The target is aldehyde ferredoxin oxidoreductase from Tepidicaulis.

Target sequence: MKKFTFYEVKIEEIEPGIVVTDYGSQLVTPVLLADLLDRLAREWGDTKIAMLTIAPSATEMGKFTSVVEEKNASGFIIASAVLASNQLQRELIRVVHGQKQTAHPRRIFEDKEEAIAWLREELHGR

Starting minibinder: NSEEEAERILEQLIEYFEENPEMLREFLEAERNGEEFDFDDDDDEFYDGDDEEYRRRQRYRIFRVAQLAKRQYPRASRRFLRRLQ

A model of the two together, with the target as the first chain:
């Protein structure tokens, strides 16, 4: 199972088809997300994965949904979870995500085990 | 450590308000009038209205982040509000 770093983003397949991305303390921008999704497509674009994002400590305000729609046009990411560390961060993530519907299910969690359980269900029970 | 995380989030809001001065004016007016923004979880529904309704909802969400920070991290929020004024 794959584990690597891309521009200091830590990327690890923790079990078959579940990929964790951890931005650490980097500022997350739409450009960084676009580059990251291109990198994930190089590794897993021929398969289906569910993605868990460890919420970054800093995120540029903006619309990320169109980047996700463009880079995941193939649908290789079938579900996406974001792990927030607290309620304030969860509400900020809602601002970043916006209200537009995405092509795959996206959810915000405060409990890592709940997030992974949901991703397993999406990956295997569909 | 939680106070430090709240301060980083508030710094992002300061940057947003600096780029959107009309939003800052509206936020400060709402604060003066004691206006509260609802924290209900049911606000995850997808919206397919026009761009004006989308922007209004995004404004509302931004104000909720600021109000939640004020309730949970009063020292960080006081510093934040002083910097905006």
């Amino acid at each position: 199972m794959k584990k690597f770093t891309f521009y200091e983003v830590k990327i690890e397949e923790i079990e078959p088809g579940i990929v964790v991305t951890d931005y650490g303390s980097q500022l997350v921008t739409p450009v960084l997300l676009a580059d990251l999704l291109d990198r994930l497509a190089r590794e897993w674009g021929d398969t289906k994965i569910a993605m868990l994002t460890i919420a970054p400590s800093a995120t540029e305000m903006g619309k990320f949904t169109s980047v996700v729609e463009e880079k995941n046009a193939s649908g290789f990411i079938i579900a996406s979870a974001v792990l927030a560390s607290n309620q304030l961060q969860r509400e900020l993530i809602r601002v970043v995500h916006g209200q537009k519907q995405t092509a795959h299910p996206r959810r915000i969690f405060e409990d890592k085990e709940e997030a992974i359980a949901w991703l397993r269900e999406e990956l295997h029970g569909r | 450590n939680s106070e430090e995380e709240a301060e980083r989030i508030l710094e992002q809001l300061i940057e947003y308000f600096e780029e959107n001065p009309e939003m800052l004016r509206e936020f400060l007016e709402a604060e003066r009038n004691g206006e509260e923004f609802d924290f209900d979880d049911d606000d995850d529904e997808f919206y397919d209205g026009d761009d004006e309704e989308y922007r209004r909802r995004q404004r509302y969400r931004i104000f909720r982040v600021a109000q939640l920070a004020k309730r949970q991290y009063p020292r960080a929020s006081r510093r934040f509000l002083r910097r905006l004024q």

All structures and effects here are computed rather than measured, each effect resting on how a structure prediction model rates the interface.

## Mutant 1

Binder loop residue Asp41 grazes target Arg94, while Asp48 has no steady partner. What does p.Asp41Glu/p.Asp48Glu do?

Prediction: Predicted affinity increases, and this mutant becomes the incumbent. Glu41 forms a salt bridge with target Arg90, and Glu48 brushes target Gln101. Longer reach may help, though neither mutation is tested alone.

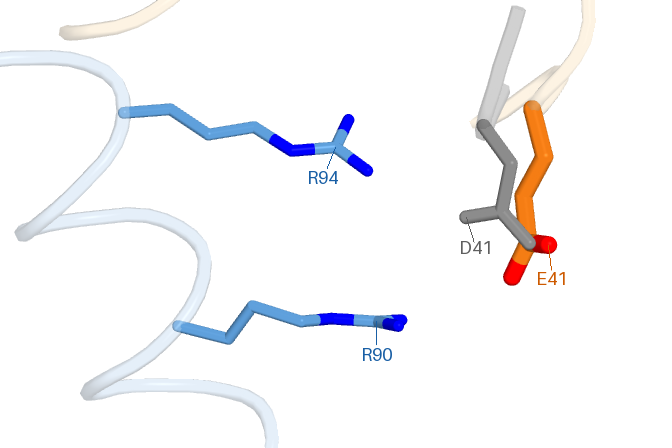
p.Asp41Glu near target Arg90 and Arg94, with the old side chain gray, the new one orange and target residues blue. In every panel, a dashed line is a polar contact in that particular model; only those that persist from model to model count as bonds in the text.

## Mutant 2

Ala69, in binder helix 3, rests against target Leu88. How does p.Ala69Gln fare?

Prediction: It is computed to be strongly unfavorable and is dropped. No reliable pose emerges, perhaps because glutamine is too large and polar for this hydrophobic contact.

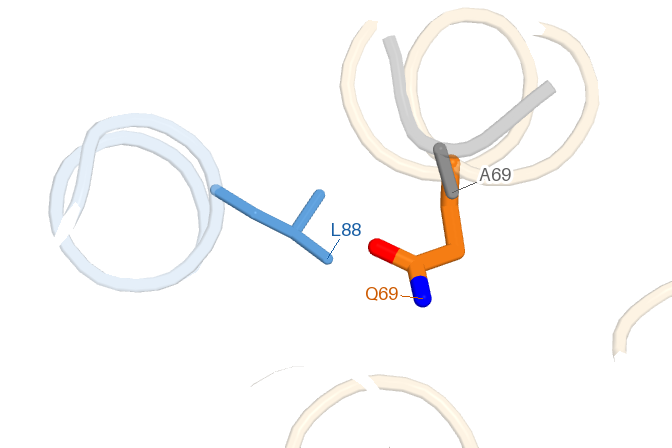
p.Ala69Gln overlaid on the earlier pose, beside target Leu88.

## Mutant 3

Binder loop residues Asp43 and Glu45 graze target Arg94 and Gln99, respectively. Arg64 in helix 3 pairs with target Glu91 but lies near the like-charged Arg94. What follows from p.Asp43Lys/p.Glu45Asn/p.Arg64Gln?

Prediction: Predicted affinity decreases, so the incumbent stays. The pose is uncertain, but losing the Glu91 salt bridge is a possible cause.

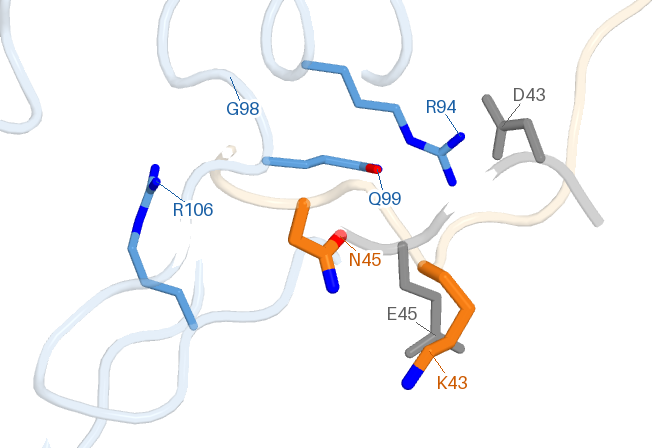
p.Asp43Lys/p.Glu45Asn overlaid on the earlier pose, near target Arg94, Gln99 and Arg106.

## Mutant 4

Binder loop residue Phe46 lightly touches target Gln99, and Arg64 bridges to target Glu91. What about p.Phe46Leu/p.Arg64Glu?

Prediction: The pair is computed to be unfavorable and is discarded. The binder cannot be placed reliably; Glu64 might repel target Glu91.

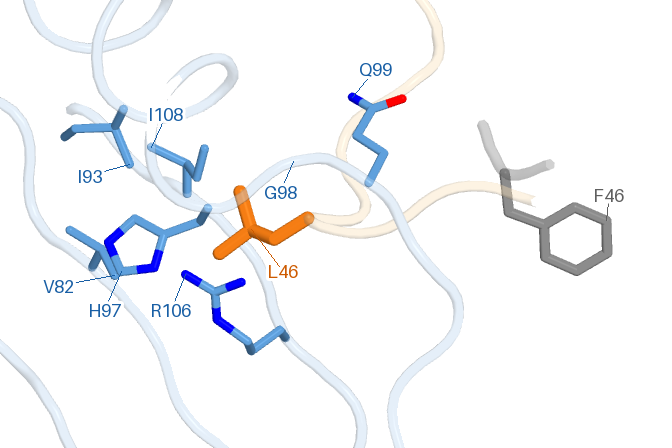
p.Phe46Leu overlaid on the earlier pose, near target His97, Gly98 and Gln99.

## Mutant 5

Gly49, in the binder loop, makes no lasting target contact. Does p.Gly49Val matter?

Prediction: Predicted affinity increases, and Val49 is kept. It also lacks a steady partner, so contacts do not explain the gain. Valine may restrict the loop's flexibility.

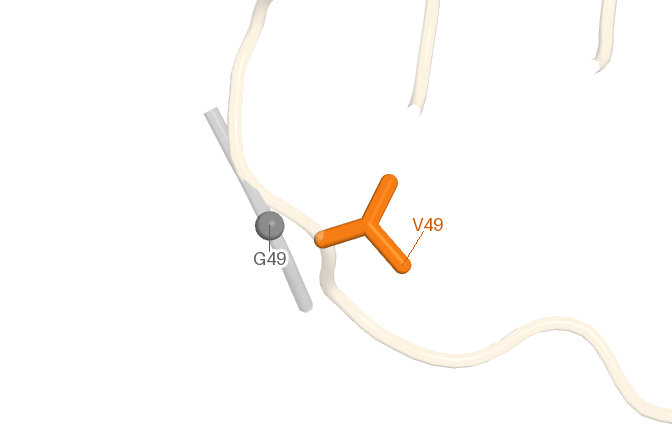
p.Gly49Val, with the old binder overlaid on the new pose.

## Mutant 6

Ala6 in binder helix 1 skims target Leu88, and loop residue Glu48 skims target Gln101. What does p.Ala6Ser/p.Glu48Phe do?

Prediction: The incumbent stands, as predicted affinity decreases. Ser6 still skims Leu88 and Phe48 packs against Gln101, but binder Glu5 loses its hydrogen bond to target Asn86, which may outweigh the added packing.

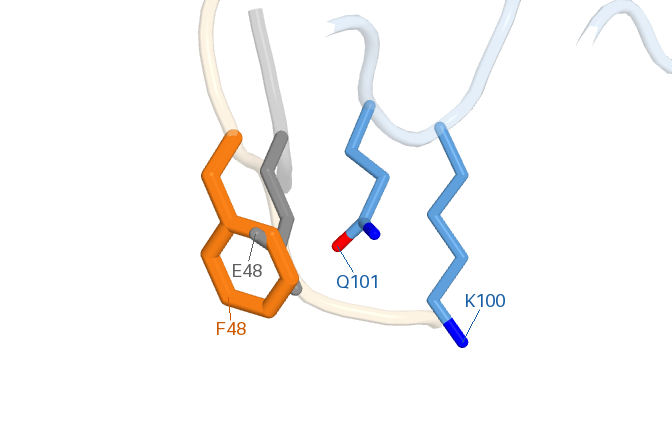
p.Glu48Phe beside target Lys100 and Gln101.

## Mutant 7

Glu19 in binder helix 1 just reaches target Lys63. How does p.Glu19Asp compare?

Prediction: Predicted affinity is essentially unchanged, and the incumbent remains. Asp19 has no steady contact, suggesting that the original one contributes little.

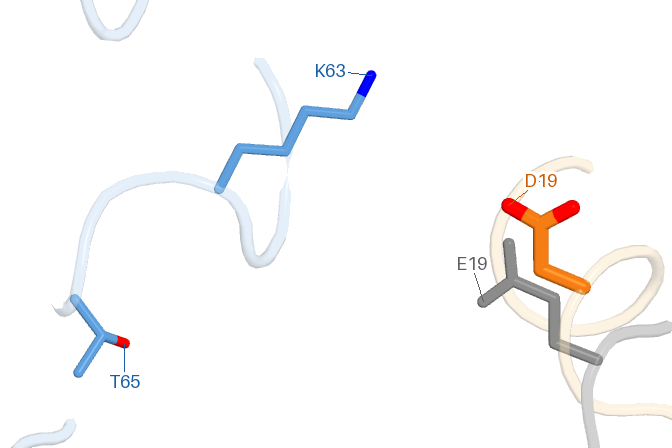
p.Glu19Asp near target Lys63 and Thr65.

## Mutant 8

Binder Ala6 grazes target Leu88. In helix 3, Arg64 and Val65 lie against target Glu91, the arginine forming a salt bridge. What comes of p.Ala6Phe/p.Arg64Asn/p.Val65Ile?

Prediction: Predicted affinity decreases sharply, and the mutant is dropped. With no dependable pose, crowding and the missing salt bridge are only candidate explanations.

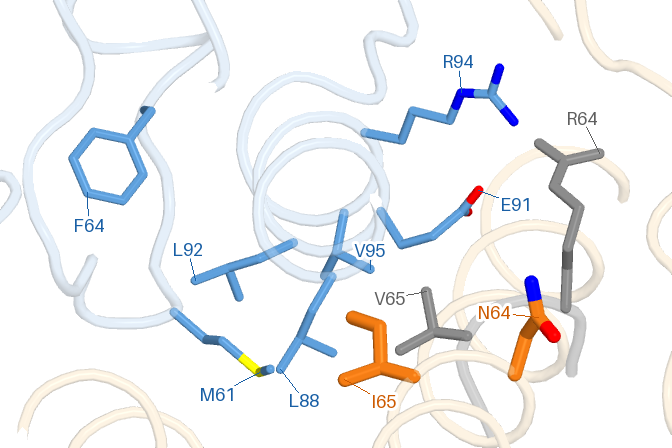
p.Arg64Asn/p.Val65Ile near target Leu88, Glu91, Arg94 and Val95.

## Mutant 9

Binder Phe46 now packs against target His97 and Gly98. In helix 3, Tyr54 meets target Gln99, and Arg61 meets target Arg94 and Val95. What does p.Phe46Asn/p.Tyr54Asn/p.Arg61Met do?

Prediction: The set is computed to be strongly unfavorable and is not kept. Asn46 contacts target Gln99 through Gln101, Asn54 meets target Lys100, and Met61 retains the arginine's partners. Losing two aromatic rings, a positive charge, or both could be responsible.

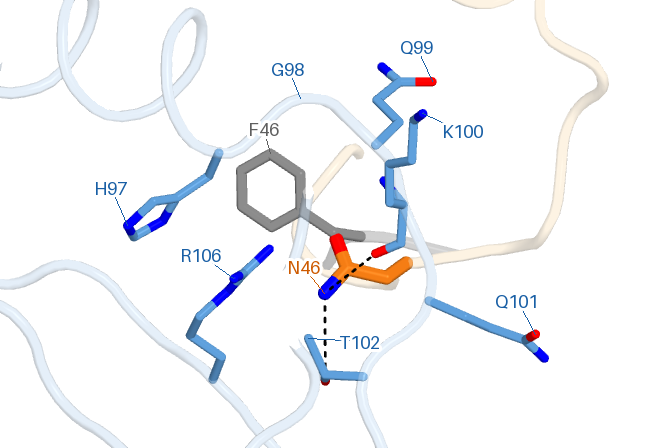
p.Phe46Asn beside target His97 through Thr102.

## Mutant 10

Binder Arg61 lies against target Arg94 and Val95. What happens when p.Arg61Glu reverses its charge?

Prediction: Predicted affinity decreases steeply, so Arg61 stays. The pose shifts, and Glu61 packs only against Val95. Despite the positive target residue nearby, this site appears to suit arginine's combination of length and charge.

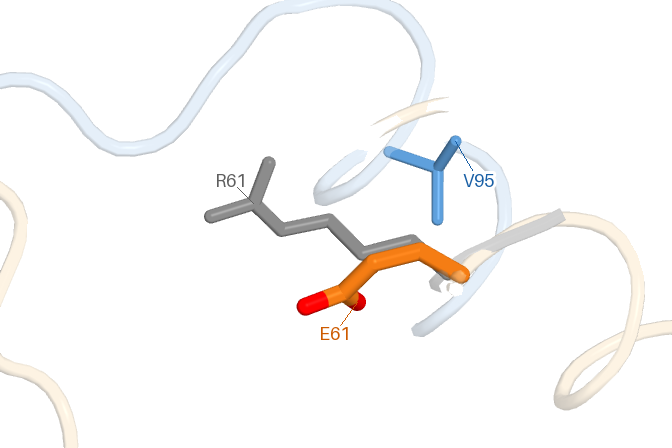
p.Arg61Glu near target Val95, with the old binder overlaid on the new pose.

## Mutant 11

Glu5 in binder helix 1 hydrogen-bonds to target Asn86. How does p.Glu5Arg fare?

Prediction: Computed to be unfavorable, it is set aside. Arg5 only brushes target Ser57, Ser85 and Asn86, while binder Arg61 loses its packing against target Arg94. Glutamate probably serves here as a hydrogen-bond acceptor.

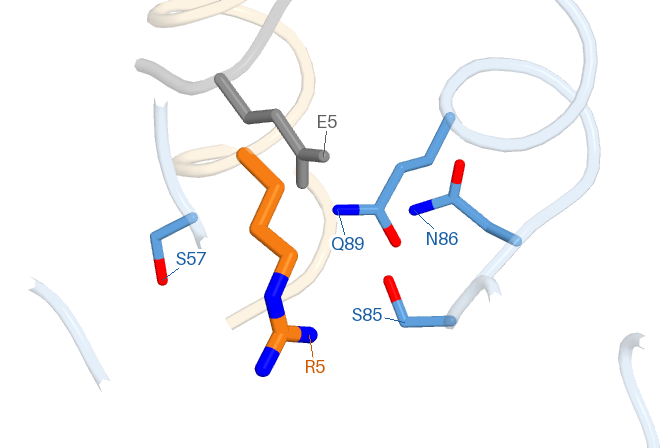
p.Glu5Arg near target Ser57, Ser85, Asn86 and Gln89.

## Mutant 12

Gln67 in binder helix 3 has no regular target partner. Does p.Gln67Glu matter?

Prediction: The mutation is computed to be roughly neutral and is not adopted. Glu67 likewise makes no steady contact, so it probably lies outside the interface.

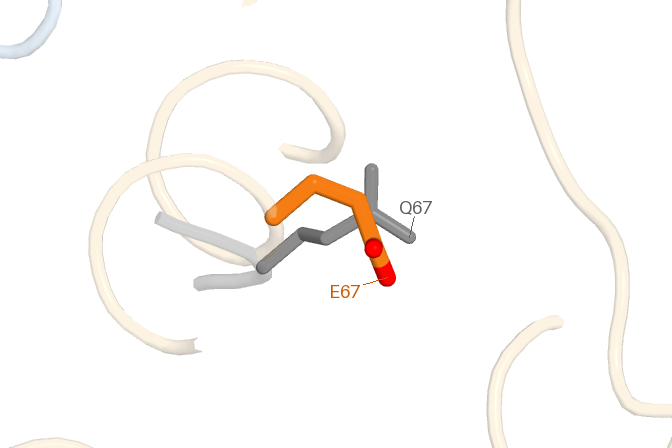
p.Gln67Glu on the binder.

## Mutant 13

Ser2 and Glu11 in binder helix 1 lack steady contacts, while Leu68 in helix 3 rests on target Gln87 and Leu88. What follows from p.Ser2Ala/p.Glu11Asp/p.Leu68Val?

Prediction: Predicted affinity increases, and all three mutations carry forward. Val68 keeps both partners, while binder Glu5 loses its bond to target Asn86. The contacts do not explain the gain.

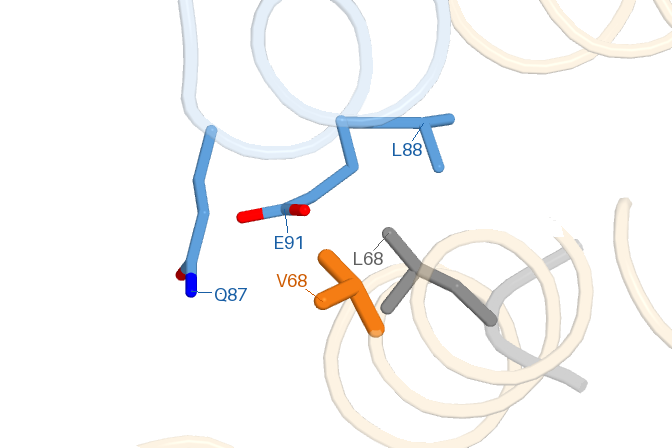
p.Leu68Val beside target Gln87, Leu88 and Glu91.

## Mutant 14

Binder Asp43 grazes target Arg94, against which binder Arg61 packs. What does p.Asp43Phe/p.Arg61Met do?

Prediction: A large decrease in predicted affinity leaves the incumbent in place. Phe43 finds no steady partner, and Met61 touches target Arg94, Val95 and Gly98. Binder Gln58 loses its hydrogen bond to the Val95 backbone, and binder Glu48 its packing against target Gln101. This fits a preference for Arg61, though Phe43 may contribute.

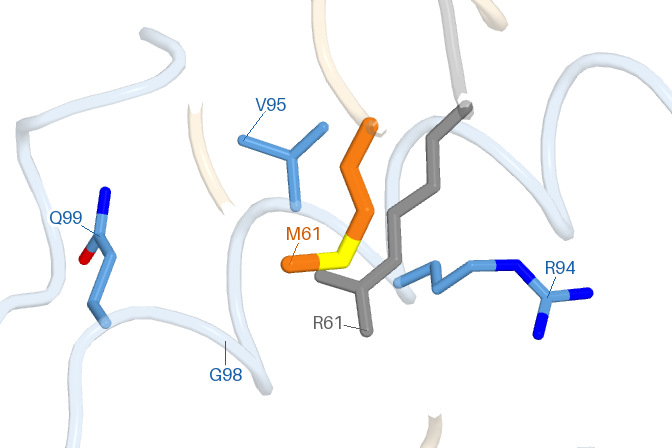
p.Arg61Met near target Arg94, Val95, Gly98 and Gln99.

## Mutant 15

Binder loop residue Asp44 skims target Arg94 and Arg106 through Ile108, and Gln72 in helix 3 hydrogen-bonds to target Gln87. How does p.Asp44Tyr/p.Gln72Asn fare?

Prediction: The pair is computed to be favorable, giving a new incumbent. Tyr44 packs against target Pro105 and Trp118, while Asn72 only brushes Gln87. Binder Glu45 gains a backbone hydrogen bond with target Arg106, Phe46 meets target Pro105, and Tyr47 bonds to the backbone of target Gln99. The new ring may anchor the loop, although its effect is not isolated.

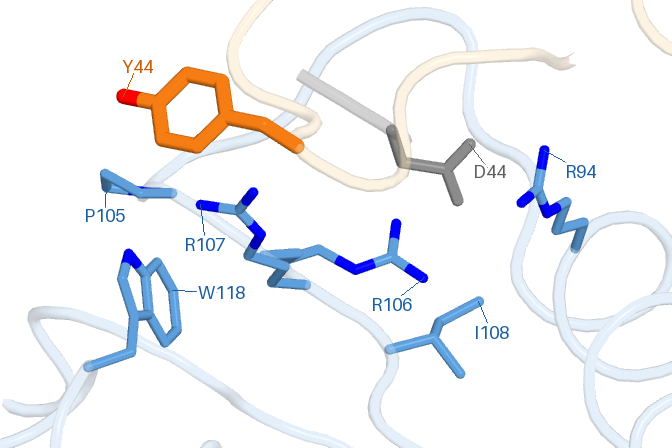
p.Asp44Tyr near target Pro105, Arg106 and Trp118.

## Mutant 16

Binder Tyr44 sits against target Pro105 and Trp118, and Gln58 in helix 3 bonds to the backbone of target Val95. What about p.Tyr44Gln/p.Gln58Val?

Prediction: Predicted affinity decreases greatly, and neither mutation is kept. The pose shifts, leaving Gln44 without a steady partner and Val58 grazing target Gln99. Binder Asp43, Glu45 and Phe46 lose interactions with target Arg90, Arg106 and His104, respectively. Both mutations may remove anchors, since glutamine has no ring and valine's side chain cannot hydrogen-bond.

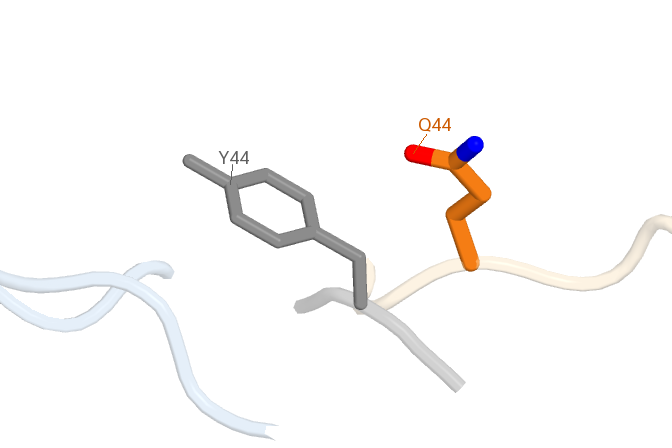
p.Tyr44Gln, with the old binder overlaid on the new pose.

## Mutant 17

Binder Tyr44 contacts target Pro105 and Trp118, while Val49 now packs against target Lys100 and pairs with its backbone. What does p.Tyr44Asp/p.Val49Glu do?

Prediction: This mutant is computed to be unfavorable, and the incumbent holds. Asp44 forms a salt bridge with target Arg90, and Glu49 skims target Gly98. The same three loop interactions disappear as in mutant 16, again suggesting that Tyr44 organizes its neighbors.

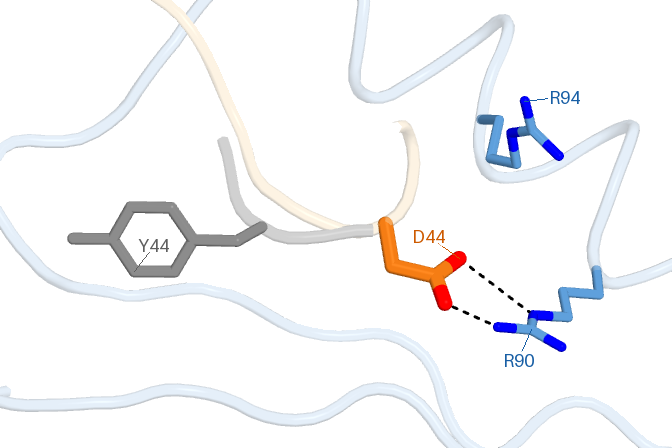
p.Tyr44Asp near target Arg90 and Arg94, with the old binder overlaid on the new pose.

## Mutant 18

In the incumbent, binder Glu5 again bonds to target Asn86, and Val49 has packing and backbone contacts with target Lys100. What comes of p.Glu5Asn/p.Val49Leu?

Prediction: Predicted affinity decreases, so both mutations are dropped. Asn5 merely grazes target Ser57, and Leu49 keeps the backbone bond but loses the packing. Binder Tyr47 also loses its bond to target Gln99. Shorter reach at position 5 or altered branching at 49 may be responsible.

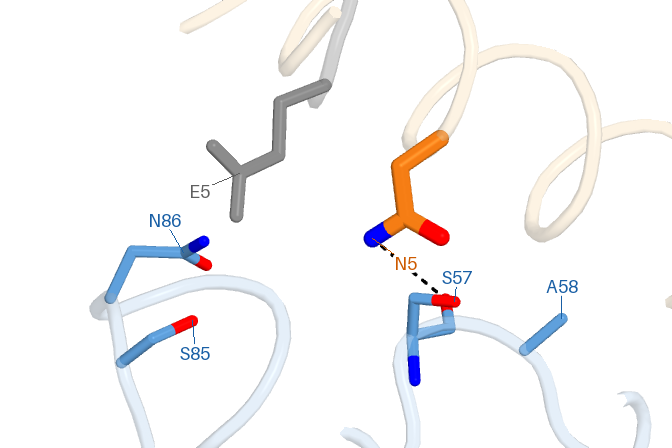
p.Glu5Asn near target Ser57, Ala58, Ser85 and Asn86.

## What the predictions favor

Mutant 15 is the best design, with a confidently modelled interface and predicted affinity far above the start. It carries p.Ser2Ala/p.Glu11Asp/p.Asp41Glu/p.Asp44Tyr/p.Asp48Glu/p.Gly49Val/p.Leu68Val/p.Gln72Asn.

Final sequence: NAEEEAERILDQLIEYFEENPEMLREFLEAERNGEEFDFDEDDYEFYEVDDEEYRRRQRYRIFRVAQVAKRNYPRASRRFLRRLQ

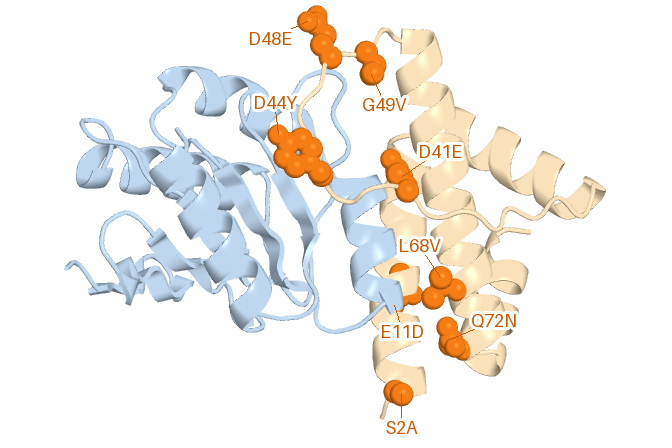
The final complex, with the target pale blue, the binder pale orange and side chains that differ from the start as orange spheres.

The predictions favor two helices and a loop working together. On the helices, binder Ile9, Tyr16, Ile62 and Val68 cover target Leu88, Leu92 and Val95, though only position 68 is varied. Around this hydrophobic patch, the favored binder residues are glutamate at 5 for target Asn86, glutamine at 58 for the target Val95 backbone, arginine at 61 against target Arg94, and arginine at 64 for target Glu91.

In the binder loop, they favor acids at 41 and 43 facing target Arg90 and Arg94, aromatic rings at 44 and 46 around target Pro105, and valine at 49. The loop's backbone pairs with target Lys100, Thr102 and Arg106. Support for binder positions 41, 43, 44, 46, 58 and 64 comes only from combined mutations.

The predictions argue against glutamine in place of the binder's small Ala69, arginine at 5, replacing Arg61 or Arg64, and trading the loop's aromatic rings for smaller polar side chains.